# Nanobody substitutions against a Hymenobacter STAS/SEC14 domain

The target is a STAS/SEC14 domain-containing protein from Hymenobacter, and the sequence shown may be just one domain of it. The site combines strands and loops near the N-terminus with part of a later helix, offering aromatic, aliphatic and charged side chains.

Target sequence: MNLLLLQDTPIVSVYFDTKNNWLFSDWRGNLSLAQVQAGCLTIAQCFLERTYPRILNNNTDLTGMSPSAPPWLARDYLPHLGLAGIEYLAWVCAPSLLLKHLTGEAVRQLRAPTVATFDHLADAYAWLQNANVTHPGDMLPHRTPAQQAELNRRIAQLSDELQHYDQIAGRSLH

Starting nanobody (VHH): QVQLVESGGGLVQAEGSLRLSCLVSGDTFNEWFIGWYRQAPGKQREFVARIDNRGYITYADSVRGRFTISKDNSKKTLYLQMGSLQPEDTAVYYCRLRSLLSYWGQGTQVTVSS

Numbering is sequential along each chain and follows no antibody scheme. All structures and outcomes here are computed predictions, and real binding may differ. Each step makes a substitution in the template, the best design so far, and is compared with it.

## Step 1: p.Arg96Lys

Q: Binder Arg96, in CDR3, forms a salt bridge with target Asp61. What happens with lysine there?

A: Predicted affinity decreases sharply, and the template stays. The variant has no reliable docked position. Positive charge alone seems insufficient, perhaps because the bridge needs arginine's reach and its flat, hydrogen-bonding guanidinium group.

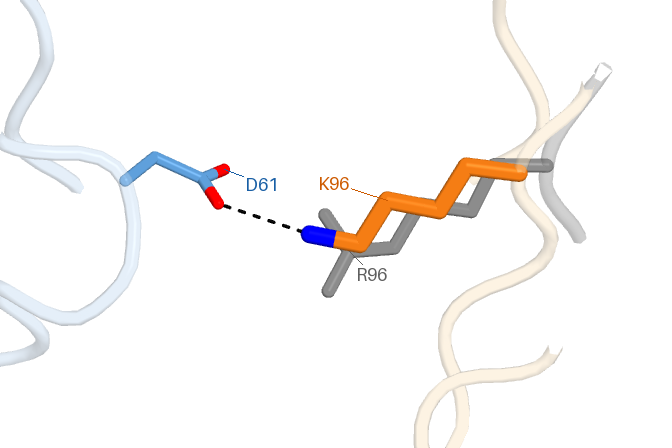
Binder p.Arg96Lys beside target Asp61, with the old side chain gray, the new one orange and target residues blue. Here and below, any dashes link polar atoms that lie close in one sampled model; the text counts only contacts that most of the models share.

## Step 2: p.Asp52Leu

Q: Binder Asp52, in CDR2, only grazes target Tyr15. How does hydrophobic leucine fare?

A: The variant is a much poorer predicted binder and is dropped. Its placement on the target is uncertain. Aspartate may matter more than its faint contact suggests, possibly by shaping the CDR2 turn.

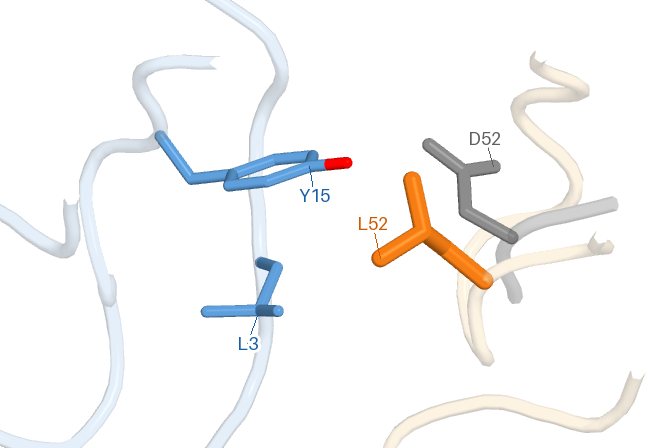
Binder p.Asp52Leu with target Leu3 and Tyr15.

## Step 3: p.Leu100Met

Q: Binder Leu100, in CDR3, rests against Ala122 and Tyr125 on a target helix. What does methionine do here?

A: The calculation strongly disfavors it, so leucine remains. No dependable complex emerges. Both residues are hydrophobic, which suggests that this patch prefers leucine's compact, branched shape to a flexible chain.

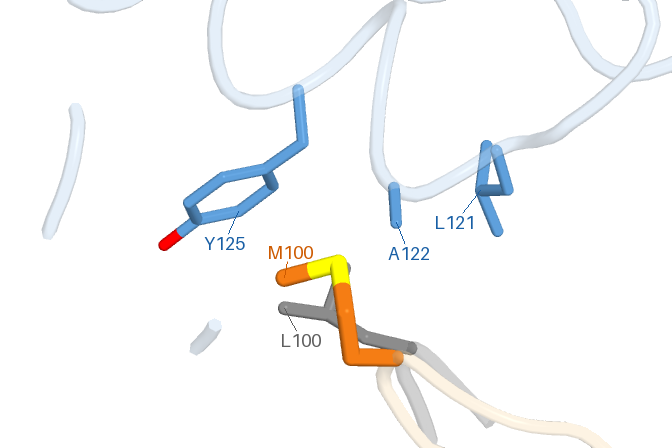
Binder p.Leu100Met with target Leu121, Ala122 and Tyr125.

## Step 4: p.Arg54Phe

Q: Binder Arg54, in CDR2, hydrogen-bonds to target Asn2 and the Leu3 backbone, and lies against Leu3 and Leu4. What if it becomes phenylalanine?

A: The predicted effect is strongly negative, and arginine is kept. The binding geometry becomes unclear. A phenyl ring could cover the leucines but cannot donate hydrogen bonds, which probably help hold the target's N-terminus.

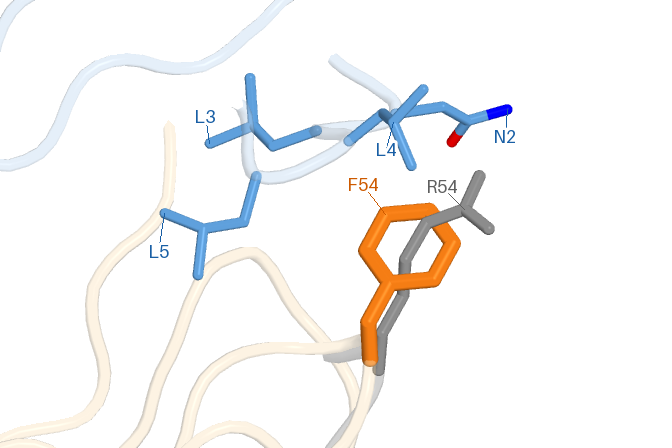
Binder p.Arg54Phe with target Asn2, Leu3, Leu4 and Leu5.

## Step 5: p.Arg50Met

Q: Binder Arg50, in CDR2, forms a salt bridge with target Asp26 and a hydrogen bond with Tyr15, while sitting near the like charge of Arg28. How does neutral methionine compare?

A: It is computed to be highly unfavorable and is discarded. The model cannot settle on a complex. Losing the Asp26 pairing likely costs more than any relief from repulsion returns.

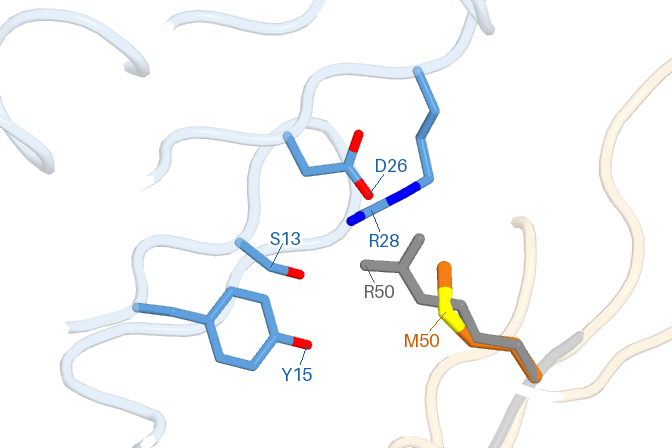
Binder p.Arg50Met, laid onto the earlier design's pose, with target Ser13, Tyr15, Asp26 and Arg28.

## Step 6: p.Ile57Val

Q: Binder Ile57, in CDR2, makes only marginal contact with target Asp8. What follows from shortening it to valine?

A: Predicted affinity decreases, leaving the template unchanged. Valine brushes Asp8 just as lightly, so the contacts do not explain the loss.

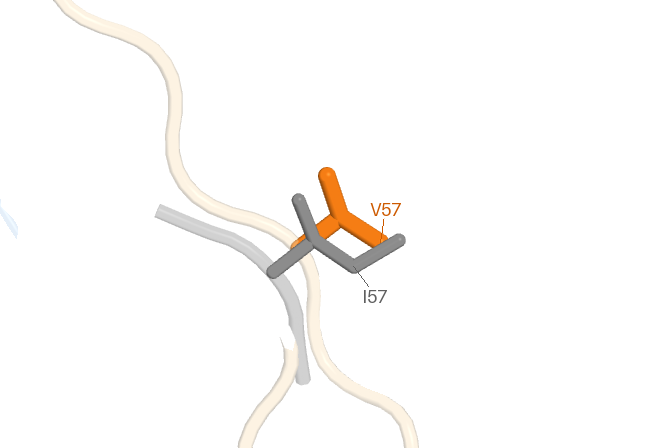
Binder p.Ile57Val, with no target residue close enough to draw.

## Step 7: p.Phe33Tyr

Q: Binder Phe33, in CDR1, nestles against target Leu3, Tyr15 and Phe24. What does adding a hydroxyl do?

A: The result is a poorer predicted binder, and phenylalanine stays. Tyr33 hydrogen-bonds to target Asp26 but gives up the hydrophobic packing. Binder Arg50 gains a hydrogen bond to target Ser13, and binder Asp52 moves against target Tyr15. Meanwhile binder Arg98 loses its salt bridges, and binder Tyr37 its packing with target Asp61. The larger side chain probably fits the hydrophobic patch less well.

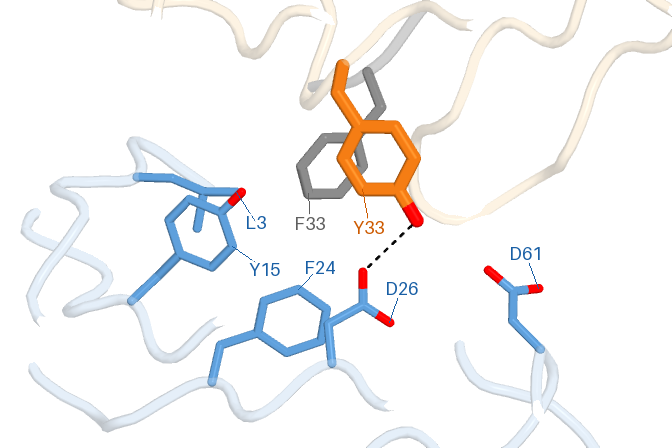
Binder p.Phe33Tyr with target Leu3, Tyr15, Phe24, Asp26 and Asp61.

## Step 8: p.Thr58Arg

Q: Binder Thr58, in CDR2, lightly touches target Asp8, Ser13 and Arg28. What comes of a long, positive side chain?

A: Predicted affinity is essentially unchanged, and the template is retained. Arg58 forms a salt bridge with target Asp8, hydrogen-bonds to the Thr9 backbone and leans on Pro10, but approaches positive Arg28. Binder Tyr37, Phe47 and Asp61 lose their packing with target Asp61, Arg28 and Pro10, respectively. Gains and losses appear to cancel.

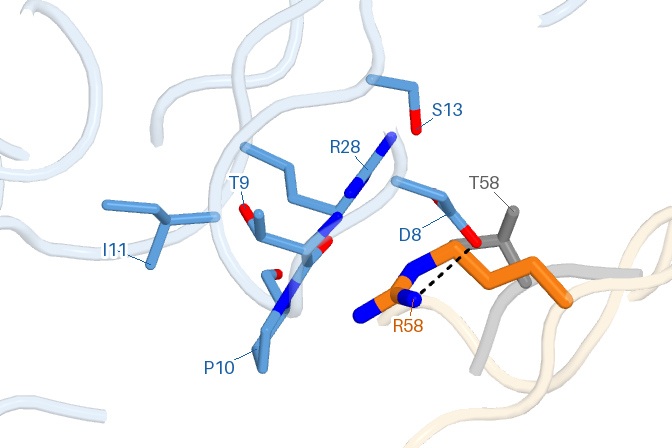
Binder p.Thr58Arg with target Asp8, Thr9, Pro10, Ile11, Ser13 and Arg28.

## Step 9: p.Thr58Ile

Q: And if binder Thr58, still at the fringe of target Asp8, Ser13 and Arg28, becomes isoleucine?

A: This substitution is disfavored by the calculation and set aside. The docking is uncertain. Threonine and arginine can both hydrogen-bond to these polar neighbors, and isoleucine's inability to do so may explain the loss.

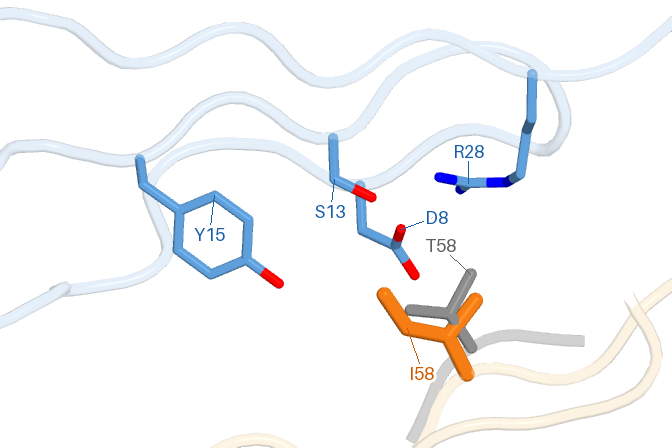
Binder p.Thr58Ile with target Asp8, Ser13, Tyr15 and Arg28.

## Step 10: p.Asp52Ser

Q: Binder Asp52 skims target Tyr15. How does small, uncharged serine perform in its place?

A: The predicted effect is negative, so aspartate stays. Ser52 has no lasting target contact, although binder Tyr56 now meets target Leu4. Being small and polar is apparently not enough here.

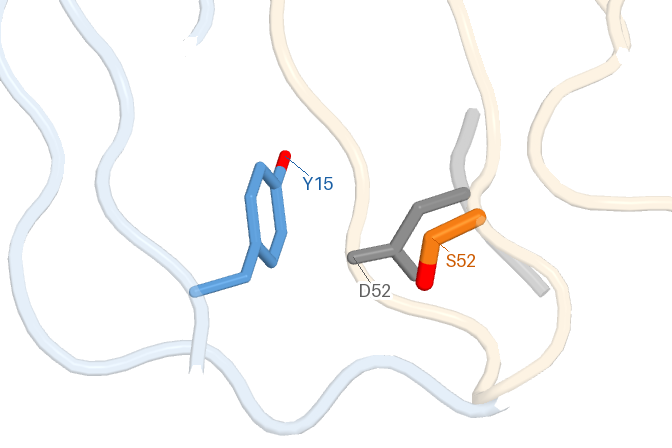
Binder p.Asp52Ser with target Tyr15.

## Step 11: p.Ile57Leu

Q: Binder Ile57 hardly reaches target Asp8. What happens with its isomer, leucine?

A: Predicted affinity increases, and this variant becomes the template. Contact with Asp8 remains faint and offers no explanation. Isoleucine and valine both branch next to the backbone, while leucine branches farther out and may support CDR2 better from within the binder.

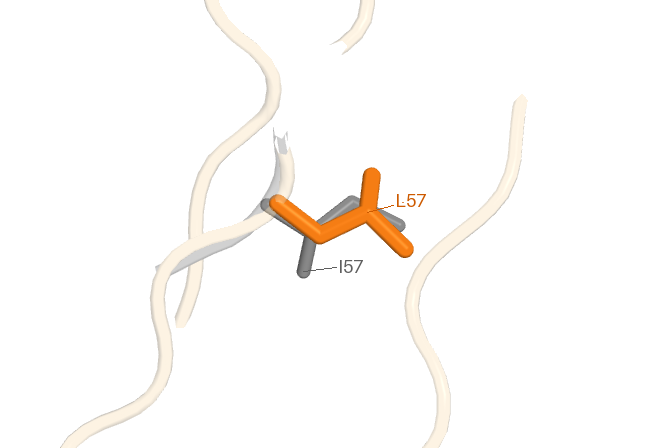
Binder p.Ile57Leu, with no target residue near enough to show.

## Step 12: p.Asp52Asn

Q: In this template, binder Asp52 grazes target Leu5 and Tyr15. What does asparagine, similar in shape but neutral, do?

A: It is computed to be unfavorable and is not kept. Asn52 hydrogen-bonds to the target's Leu3 backbone, and binder Asn53 to the Met1 and Leu3 backbones. Binder Arg54 settles against target Asn2 but loses its Leu3 backbone bond, and binder Tyr37 loses its packing with target Asp61. As with serine and leucine, the missing carboxylate may be the cause, and new hydrogen bonds do not compensate.

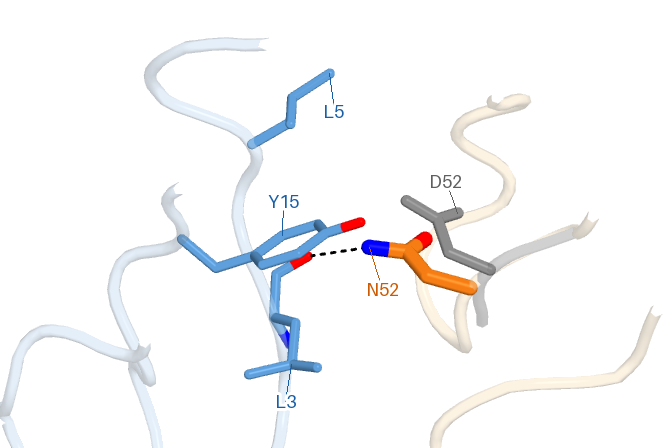
Binder p.Asp52Asn with target Leu3, Leu5 and Tyr15.

## Step 13: p.Asn53Asp

Q: Binder Asn53, in CDR2, makes glancing contact with target Asn2 and Leu3. What is the effect of a negative charge here?

A: The variant is a poorer predicted binder, so asparagine remains. Asp53 has the same faint contacts, which leave the result unexplained. Repulsion from neighboring binder Asp52 is one possibility.

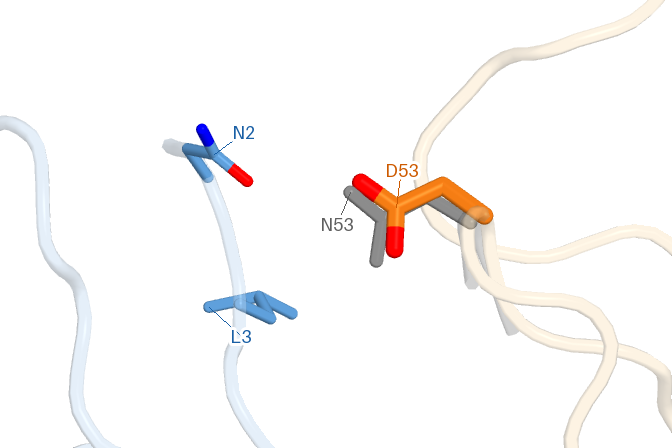
Binder p.Asn53Asp with target Asn2 and Leu3.

## Step 14: p.Leu101Asp

Q: Binder Leu101, in CDR3, has no persistent contact with the target. What happens when it becomes aspartate?

A: The calculation favors the substitution, which joins p.Ile57Leu in the template. Asp101 makes no steady target contact either, so the benefit is presumably indirect, perhaps through the way CDR3 sits.

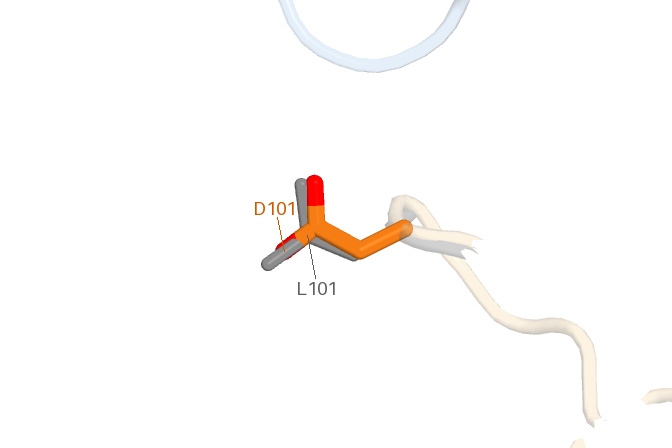
Binder p.Leu101Asp, with no target residue close enough to draw.

## Step 15: p.Phe33Trp

Q: Binder Phe33 sits against target Leu3, Tyr15 and Phe24. How does the larger ring system of tryptophan fare?

A: Predicted affinity decreases steeply, and the template stands. The variant cannot be placed with confidence. Together with tyrosine, this suggests a snug space where added bulk is costly.

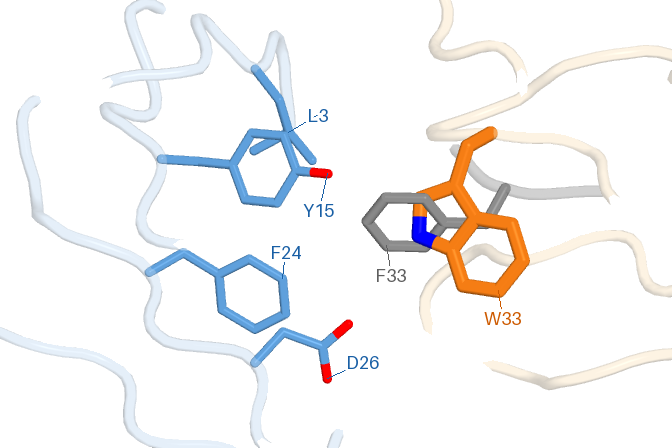
Binder p.Phe33Trp with target Leu3, Tyr15, Phe24 and Asp26.

## Step 16: p.Asp52Phe

Q: Binder Asp52 lies at the edge of target Tyr15. What if phenylalanine takes its place beside that ring?

A: The predicted effect is severely negative, and aspartate is retained. No trustworthy arrangement is found. Every replacement tried here loses ground, the hydrophobic ones most, suggesting a need for a compact, negatively charged residue.

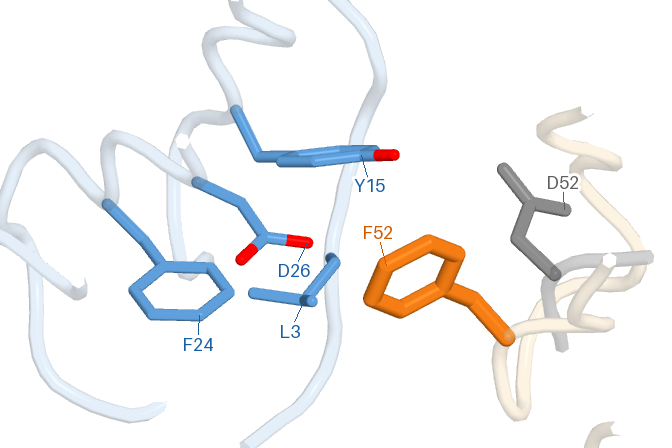
Binder p.Asp52Phe with target Leu3, Tyr15, Phe24 and Asp26.

## Step 17: p.Arg98Gln

Q: Binder Arg98, in CDR3, forms salt bridges with target Asp26 and Asp61. How does neutral glutamine compare?

A: It gives a better predicted binder and is carried forward. Gln98 loses the bridges and only brushes target Asn58. Binder Gln44 gains a hydrogen bond to the target's Thr63 backbone, and binder Asp52 takes over from Arg50 in hydrogen-bonding to target Tyr15. Binder Arg50 and Arg96 already pair with the target aspartates, so removing Arg98 may ease a crowding of positive charge.

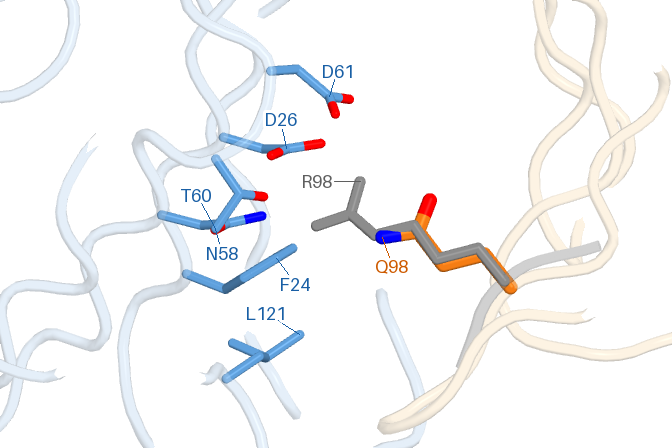
Binder p.Arg98Gln with target Phe24, Asp26, Asn58, Thr60, Asp61 and Leu121.

## The final design: p.Ile57Leu/p.Arg98Gln/p.Leu101Asp

The best design overall is a far better predicted binder than the starting nanobody, and its interface is modelled with confidence.

Final sequence: QVQLVESGGGLVQAEGSLRLSCLVSGDTFNEWFIGWYRQAPGKQREFVARIDNRGYLTYADSVRGRFTISKDNSKKTLYLQMGSLQPEDTAVYYCRLQSLDSYWGQGTQVTVSS

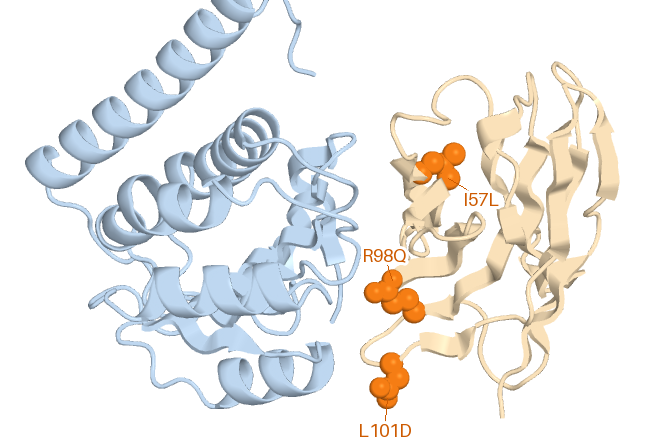
The whole final complex, with the target pale blue, the binder pale orange and side chains that differ from the start as orange spheres.

## What this target wants from a binder

The predictions favor binder Arg50 opposite target Asp26 and binder Arg96 opposite target Asp61, with neutral glutamine at binder position 98. For hydrophobic packing, they favor binder Phe33 against target Leu3, Tyr15 and Phe24, and binder Leu100 against target Ala122 and Tyr125.

In CDR2, the favored pattern is Asp52 hydrogen-bonding to target Tyr15, Arg54 holding target Asn2 and the Leu3 backbone, and a polar residue at 58 near target Asp8. Binder Leu57 and Asp101 are favored despite little or no direct contact. Binder Trp32, Tyr37, Gln44, Phe47, Tyr56 and Asp61 also contact the target, but their preferences are untested.

The calculations argue against larger rings at binder position 33, hydrophobic replacements at 50, 52, 54 or 58, and loss of the charge at 52. They also disfavor aspartate at 53, valine at 57, lysine at 96 and methionine at 100. On this surface, extra hydrogen bonds or salt bridges do not by themselves raise predicted affinity.